Q: The target is a PqqD family protein from Prevotellaceae: MKIKDIFEEELIGTDKVMVSLDNNVLNGIVRANETASYIISCLKQDTTEDNIVFSICEKYNVDIELARKGVVKILSQLRELNLLEE

The starting antibody Fv, numbered sequentially along each chain, is: VH: QVQLQESGPGLVKPSETLSLTCSVSGASISDFSSIWIRQPAGKGLEWIGRFRYGVSPKYNPSLRSRVTMSVDTSKNQFSLKLTSVTAADTAVYYCARYDVSDDGDKIFDYWGQGTLVTVSS VL: DIQMTQSPATLSASVGDRVSITCRASQSLYIMLAWYQQKPGKAPKLLIYKATTLESGVPSRFSGSGSGSEFTLTISSLQPDDFAIYYCQQRYSLPRTFGQGTKVEIK

Predicted complex (target, then binder):
């Protein structure tokens, strides 16, 4: 799975704002907190849910079950917005 | 070059509170996980707790009733308090930093040099 | 808490030997295991994370293998700088827990 390469990004505090460059895919912007932004960075190359979960667990030093819950939530949101290539 | 240094009293009386501070240079404590680990003489390593901005603090359940971590972002320091100490709390105490680069390719695992705390009357 | 058991407790070897240390977990960790090296009077140093990934600057004679509940650290040709205590650490759940350590000493 991989995120569609249609964004320009800018930081506002700890959040990232991602502006769509392709209105056919998404007309608008995405605001991502630090954790969601890190997950999106993992998706810039083809990867798996498990690899993202392992990376979150390492980066944030949390239980793997908590990491998986967060990753699954963010992936679900990206799928609802039609932003994933699977 | 990120550096961590533990400071605090080397000798603490039984039933009192052990207090240690970790001073961090070369990186902001808001950017990584701040960790305390201890090692009794001739024994293994015991994880005490972790603080990370935006994540609830977690402590080892075996110590949770006696341990508190705190952060002073203006001084770039994080601290440990352990109450009601006994001789079993005598150990080398390490502070540590753990983080992963934005691309996931590098680990930033830095430890302080350690400080011996002796609990004795 | 996840219990980590290392074997052997002590390993006597000569320079140039191939040595292996085993770490067993009380439950599956998937790949969430790290190996540390500790020399006298110093803090532990990370060698391997995610079971098999070598930390930057660590010599290629170190390697990790395994997944699930059994893991191995191997030193392919022991060097004088490698005489130390080695710990595994699970990074699957909190609290993080370490193995009891394996001392590698000169034969």
């Amino acid at each position: 799975m991989k995120i569609k390469d249609i964004f320009e990004e800018e930081l506002i505090g700890t959040d990232k704002v991602m502006v769509s460059l392709d209105n056919n895919v998404l007309n608008g912007i995405v605001r991502a907190n630090e954790t969601a932004s890190y997950i999106i960075s993992c998706l810039k190359q083809d990867t798996t849910e498990d690899n993202i979960v392992f990376s979150i667990c390492e980066k944030y030093n949390v239980d793997i079950e908590l990491a998986r819950k967060g990753v699954v939530k963010i992936l679900s949101q990206l799928r609802e917005l039609n932003l994933l290539e699977e | 070059q990120v550096q961590l240094q533990e400071s605090g009293p080397g000798l603490v009386k039984p039933s009192e509170t052990l207090s240690l501070t970790c001073s961090v240079s070369g990186a902001s404590i808001s950017d990584f996980s701040s960790i305390w680990i201890r090692q009794p003489a001739g024994k293994g390593l015991e994880w005490i707790g972790r603080f990370r901005y935006g994540v609830s603090p977690k402590y080892n359940p075996s110590l949770r009733s006696r341990v508190t971590m705190s952060v002073d972002t203006s001084k770039n320091q994080f601290s440990l308090k352990l109450t009601s100490v006994t001789a079993a709390d005598t150990a080398v105490y390490y502070c540590a930093r753990y983080d992963v680069s934005d691309d996931g390719d590098k680990i930033f695992d830095y430890w302080g040099q350690g400080t011996l705390v002796t609990v004795s009357s | 808490d996840i219990q980590m058991t290392q074997s052997p407790a002590t390993l006597s070897a000569s320079v140039g030997d191939r040595v292996s240390i085993t770490c067993r977990a009380s439950q599956s960790l998937y790949i969430m295991l790290a190996w540390y090296q500790q020399k006298p009077g110093k803090a532990p140093k990370l060698l391997i994370y995610k079971a098999t990934t070598l930390e930057s600057g660590v010599p290629s004679r170190f390697s990790g293998s395994g997944s699930g509940s059994e893991f191995t650290l191997t030193i392919s040709s022991l060097q004088p700088d490698d005489f130390a205590i080695y710990y595994c650490q699970q990074r699957y759940s909190l609290p993080r827990t370490f193995g009891q350590g394996t001392k590698v000493e000169i034969k």

A: All structures and binding effects here are computed estimates that only experiments could confirm.

Q: What does light p.Arg91Gln do?

A: It is predicted to be very harmful. Light Arg91, in CDR-L3, packs against target Glu58 and forms a salt bridge with it. With glutamine no reliable pose emerges, suggesting that this helical glutamate needs a positive partner.

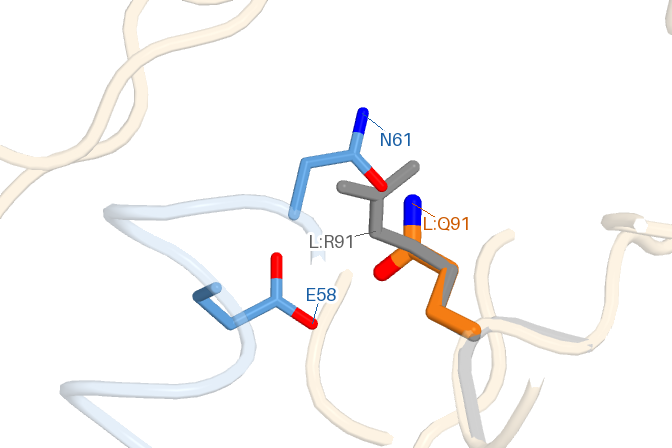
Light p.Arg91Gln near target Glu58 and Asn61, with the old side chain gray, the new orange and target residues blue. Dashes in these pictures mark polar contacts in a single prediction; some don't hold up in repeat predictions, and the text doesn't count them.

Q: And heavy p.Ser33Glu / light p.Tyr92Lys?

A: The design ranks worse. Heavy Ser33 in CDR-H1 only grazes the target, whereas light Tyr92 lies against target Ile64 and Glu65 and hydrogen-bonds to both. Losing that ring may matter, but the new pose is too uncertain to tell.

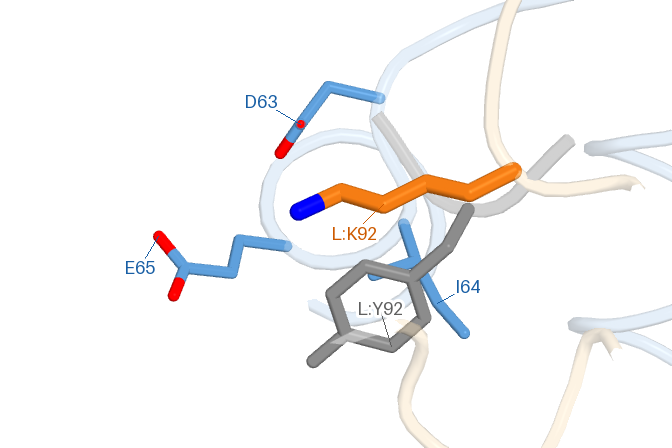
Light p.Tyr92Lys near target Asp63, Ile64 and Glu65.

Q: What about heavy p.Tyr98Ile / light p.Arg91Gln?

A: A large predicted loss, with no dependable pose. Heavy Tyr98 in CDR-H3 hydrogen-bonds to target Glu58, so two of that residue's partners go together. The light edit alone could account for the result.

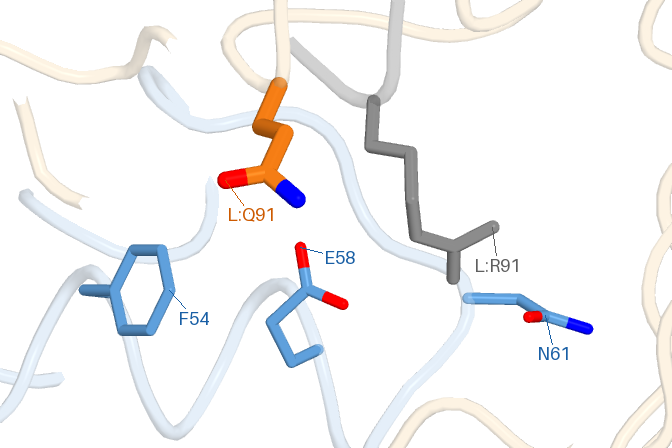
Light p.Arg91Gln near target Phe54, Glu58 and Asn61.

Q: How does heavy p.Asp103Leu fare?

A: It is predicted to be harmless. This CDR-H3 aspartate has no lasting contact; leucine rests against target Gln45 without evident benefit. The template, meaning the best design so far, remains the starting one.

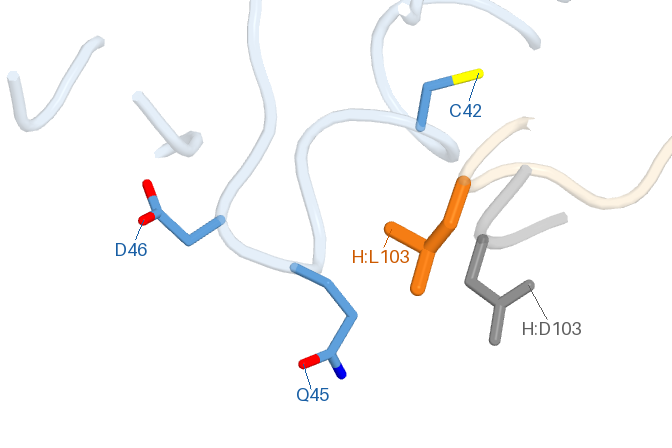
Heavy p.Asp103Leu near target Cys42, Gln45 and Asp46.

Q: What follows from heavy p.Arg50Asn / light p.Leu94Lys?

A: The ranking hardly moves. Heavy Arg50 in CDR-H2 contacts target Asn61, and light Leu94 contacts target Asp63; both replacements hydrogen-bond to Asn61. As the pose shifts, light Arg96 gains a salt bridge to target Glu58 while heavy Asp99 loses one to target Lys59, perhaps an even trade.

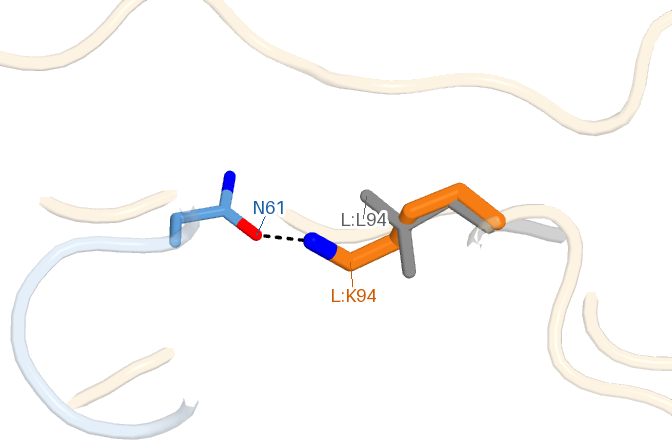
Light p.Leu94Lys near target Asn61.

Q: And light p.Lys50Leu / p.Tyr92Arg?

A: The modelled interface deteriorates sharply. Light Lys50 in CDR-L2 lies against target Phe54 and Glu58 and hydrogen-bonds to target Ser55, a bond leucine's side chain cannot make. The light Tyr92 ring goes too. No convincing pose remains, and either edit could be responsible.

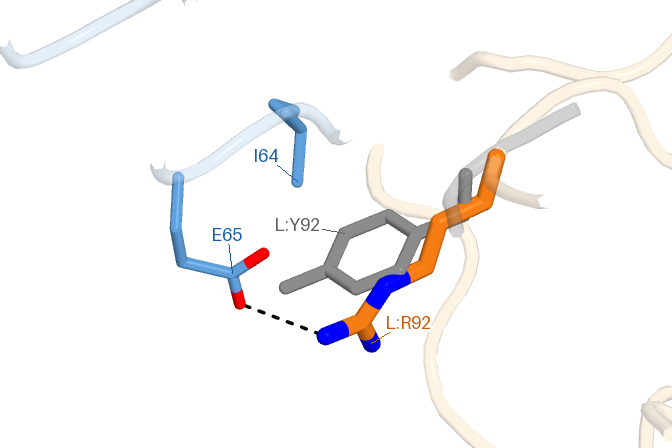
Light p.Tyr92Arg near target Ile64 and Glu65.

Q: What happens with heavy p.Ser33Asn / light p.Arg96Ile?

A: It ranks far worse and finds no settled pose. Light Arg96 hydrogen-bonds to target Asn61 and the Val62 backbone, which isoleucine's side chain cannot do. That seems likelier to matter than replacing the marginal serine, though neither edit is isolated.

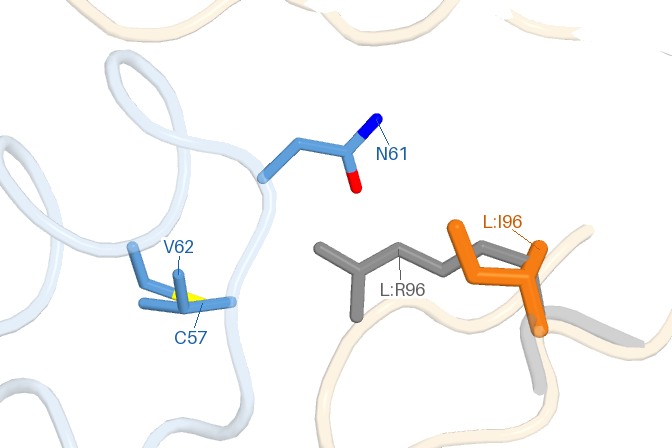
Light p.Arg96Ile near target Cys57, Asn61 and Val62.

Q: Does light p.Ile31Tyr change anything?

A: The prediction is essentially unchanged. Either side chain at this CDR-L1 position leans on target Phe54, so the ring apparently adds little. Light Lys50 also loses its bond to target Ser55.

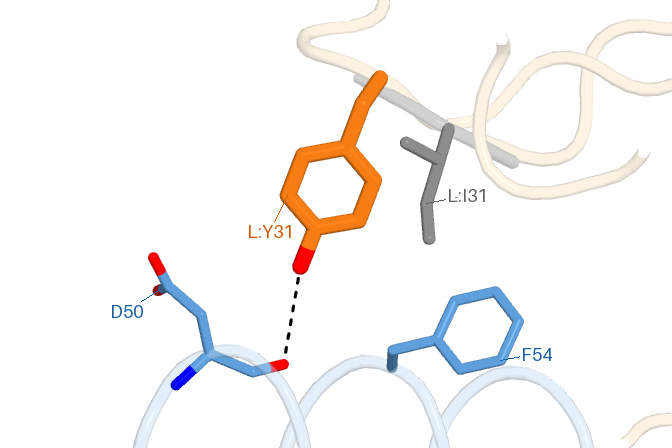
Light p.Ile31Tyr near target Asp50 and Phe54.

Q: What about heavy p.Asp105His / light p.Tyr30Glu?

A: The modelled interface improves, making this the template. Heavy Asp105 has no stable contact, while histidine meets target Cys42 and Gln45 and hydrogen-bonds to the Cys42 backbone. Light position 30 trades packing on target Phe54 for a salt bridge with target Arg68, despite the negative target Asp50 nearby. The pose shifts, and either edit may contribute.

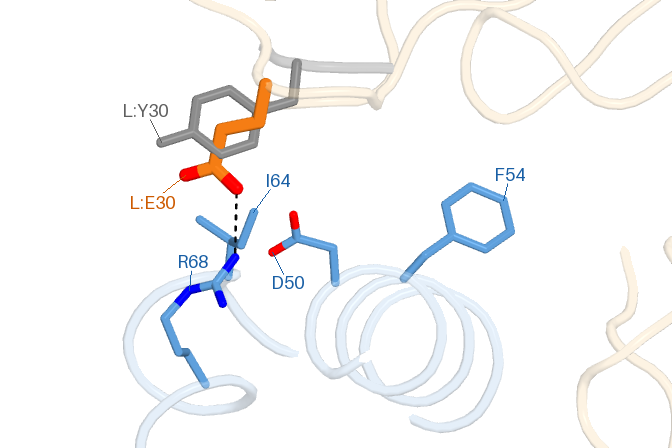
Light p.Tyr30Glu near target Asp50, Phe54, Ile64 and Arg68.

Q: And light p.Leu94Tyr?

A: It is predicted to be helpful and is carried forward. In the shifted pose, leucine has no consistent contact. Tyrosine hydrogen-bonds to target Asn61, plausibly through its longer reach and hydroxyl, and heavy Arg52 regains a bond to the target Lys59 backbone.

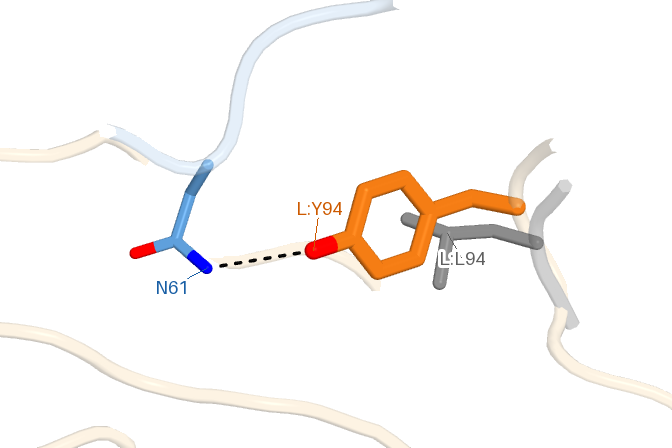
Light p.Leu94Tyr near target Asn61.

Q: How does heavy p.Ser33Glu do alone?

A: It ranks about level, so serine stays. Both residues hydrogen-bond to target Asn61, though glutamate brings negative charge near target Glu58. This hints that light p.Tyr92Lys caused the earlier paired loss, but the template has since changed.

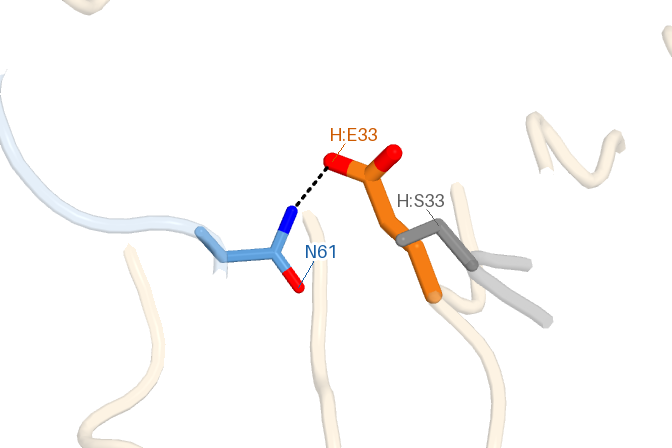
Heavy p.Ser33Glu near target Asn61.

Q: What comes of heavy p.Tyr98Thr / p.Asp102Pro?

A: A predicted loss. Heavy Tyr98 presses against target Glu58, a contact the shorter threonine does not sustain. At heavy position 102, a salt bridge with target Lys59 gives way to packing on target Cys42 and a backbone bond to target Ser55. The pose also moves, obscuring each edit's share.

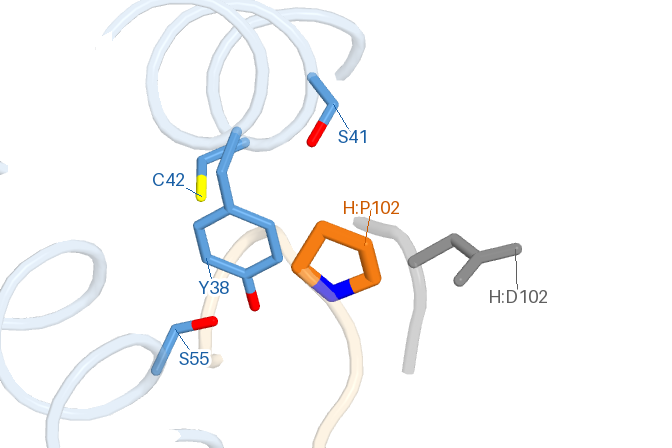
Heavy p.Asp102Pro near target Tyr38, Ser41, Cys42 and Ser55.

Q: And heavy p.Asp102Pro / light p.Met32Phe?

A: This ranks better and becomes the template. Proline again gives up the salt bridge and bonds through its backbone to target Ser55, now nestling against target Tyr38 and Cys42. Light Phe32, like methionine, contacts target Phe54 and Ile64, a hydrophobic patch suited to a ring. The pose shifts, and heavy Arg50 gains a salt bridge with target Glu58. Neither edit earns sole credit, but heavy p.Tyr98Thr now looks the likelier cause of the previous loss.

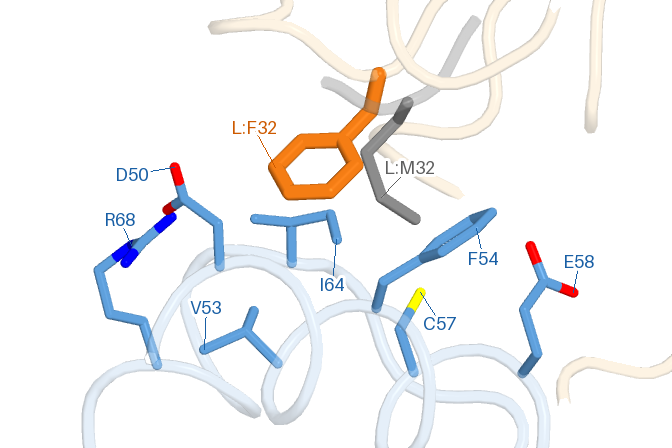
Light p.Met32Phe near target Phe54, Cys57, Glu58 and Ile64.

Q: What does light p.Glu30Met do?

A: It is predicted to be strongly harmful. The salt bridge to target Arg68 disappears, and methionine only brushes that region. Heavy Arg50 also loses its bridge to target Glu58, so light Glu30 may help hold the whole pose.

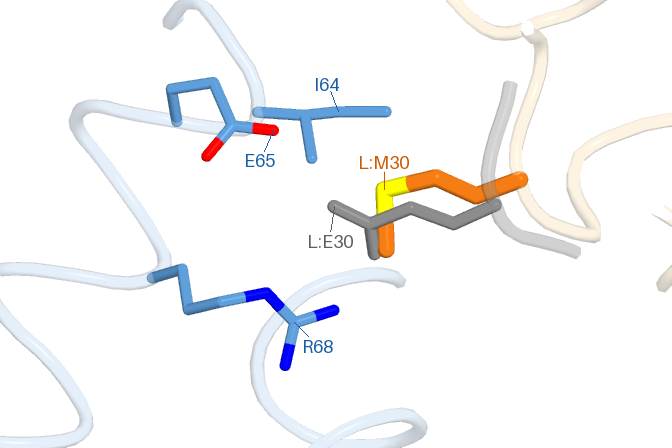
Light p.Glu30Met near target Ile64, Glu65 and Arg68.

Q: How about heavy p.Arg52Asp / p.Tyr98Thr?

A: The modelled interface deteriorates. Heavy Arg52 lies against target Lys59 despite their like charges; aspartate forms no salt bridge and merely skims target Asn61. Threonine loses the tyrosine's packing on target Phe54 and Glu58. Both side chains may be too short.

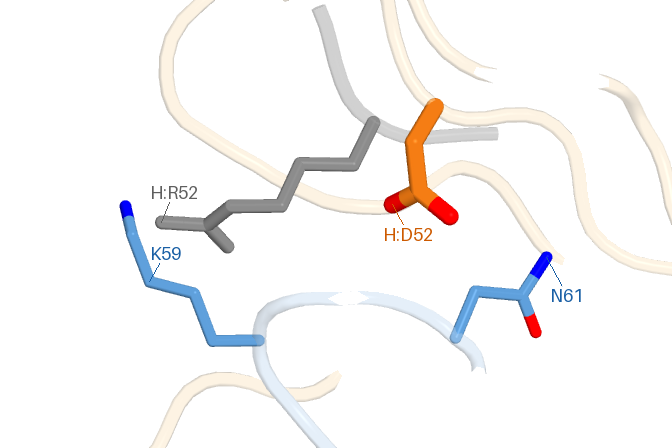
Heavy p.Arg52Asp near target Lys59 and Asn61.

Q: And heavy p.Arg52Asp / p.Ile107Leu?

A: It ranks worse. Aspartate scarcely reaches target Lys59, while leucine keeps isoleucine's contact with target Phe54, though heavy Tyr98 loses its own. Two losses sharing aspartate cast suspicion on it without isolating it.

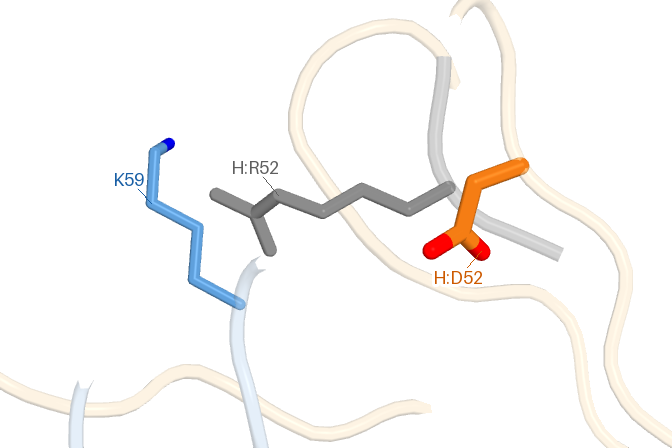
Heavy p.Arg52Asp near target Lys59.

Q: What about heavy p.Arg52Lys / light p.Tyr49Arg?

A: The pair is predicted to be harmless and is not kept. Lysine makes only glancing contact with target Glu58 and Lys59, so arginine's packing seems dispensable, and the contacts do not explain why the aspartate designs fare worse. Framework light Tyr49 just grazes target Phe54; arginine there holds no contact.

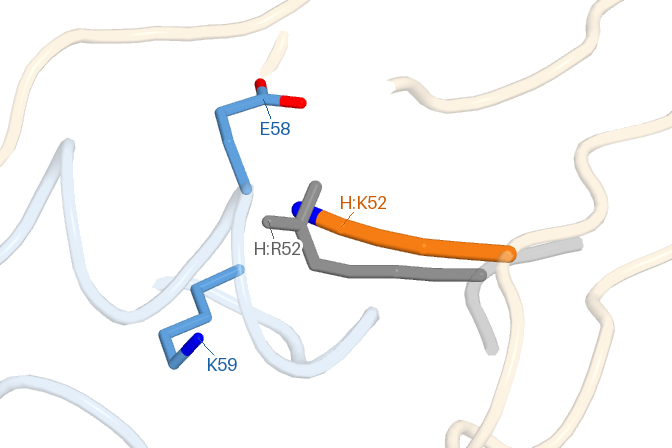
Heavy p.Arg52Lys near target Glu58 and Lys59.

Q: And heavy p.Val55Leu / light p.Phe32Gln?

A: The result is a predicted loss. In CDR-H2, leucine keeps valine's contacts with target Tyr60 and Asn61. Polar glutamine retains target Ile64 but loses Phe54, making it the likelier cause. Heavy Arg50's bridge to target Glu58 also disappears.

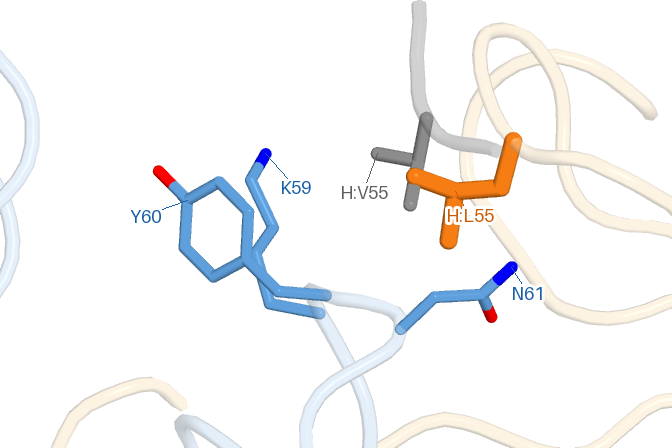
Heavy p.Val55Leu near target Lys59, Tyr60 and Asn61.

Q: Which design ranks best overall?

A: The one carrying heavy p.Asp102Pro / p.Asp105His and light p.Tyr30Glu / p.Met32Phe / p.Leu94Tyr. It ranks far better than the start, with a confidently predicted interface: VH: QVQLQESGPGLVKPSETLSLTCSVSGASISDFSSIWIRQPAGKGLEWIGRFRYGVSPKYNPSLRSRVTMSVDTSKNQFSLKLTSVTAADTAVYYCARYDVSPDGHKIFDYWGQGTLVTVSS VL: DIQMTQSPATLSASVGDRVSITCRASQSLEIFLAWYQQKPGKAPKLLIYKATTLESGVPSRFSGSGSGSEFTLTISSLQPDDFAIYYCQQRYSYPRTFGQGTKVEIK

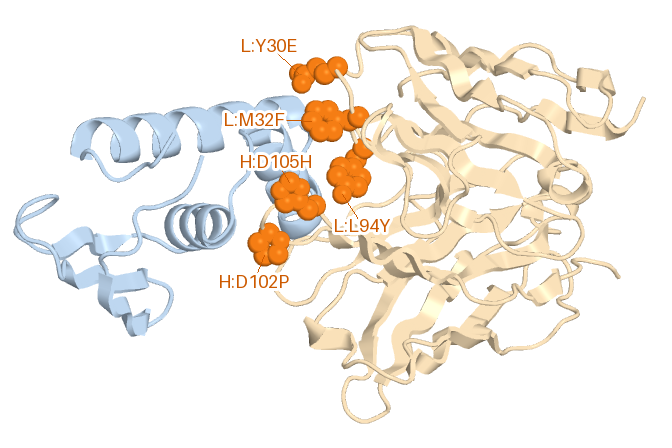
The final complex, with the target pale blue, the binder pale orange and the changed side chains as orange spheres.

Q: What does this target want from a binder?

A: The predictions favor positive charge around target Glu58, supplied by light Arg91, light Arg96 and heavy Arg50, and an acidic light position 30 facing target Arg68. They favor hydrophobic cover for target Phe54 and Ile64, from light Phe32, light Tyr92 and heavy Tyr98, and a hydrogen-bonding tyrosine at light 94 for target Asn61. Heavy Pro102 against target Tyr38 and Cys42, and heavy His105, finally bonded to the target Asp46 backbone, also fit, though each is supported only in combination.

The clearest things to avoid are removing the charge at light 91 or, in the final pose, light 30. Paired edits also argue, less firmly, against aspartate at heavy 52, threonine at heavy 98, glutamine at light 32, basic residues at light 92, and aliphatic residues at light 50 or 96.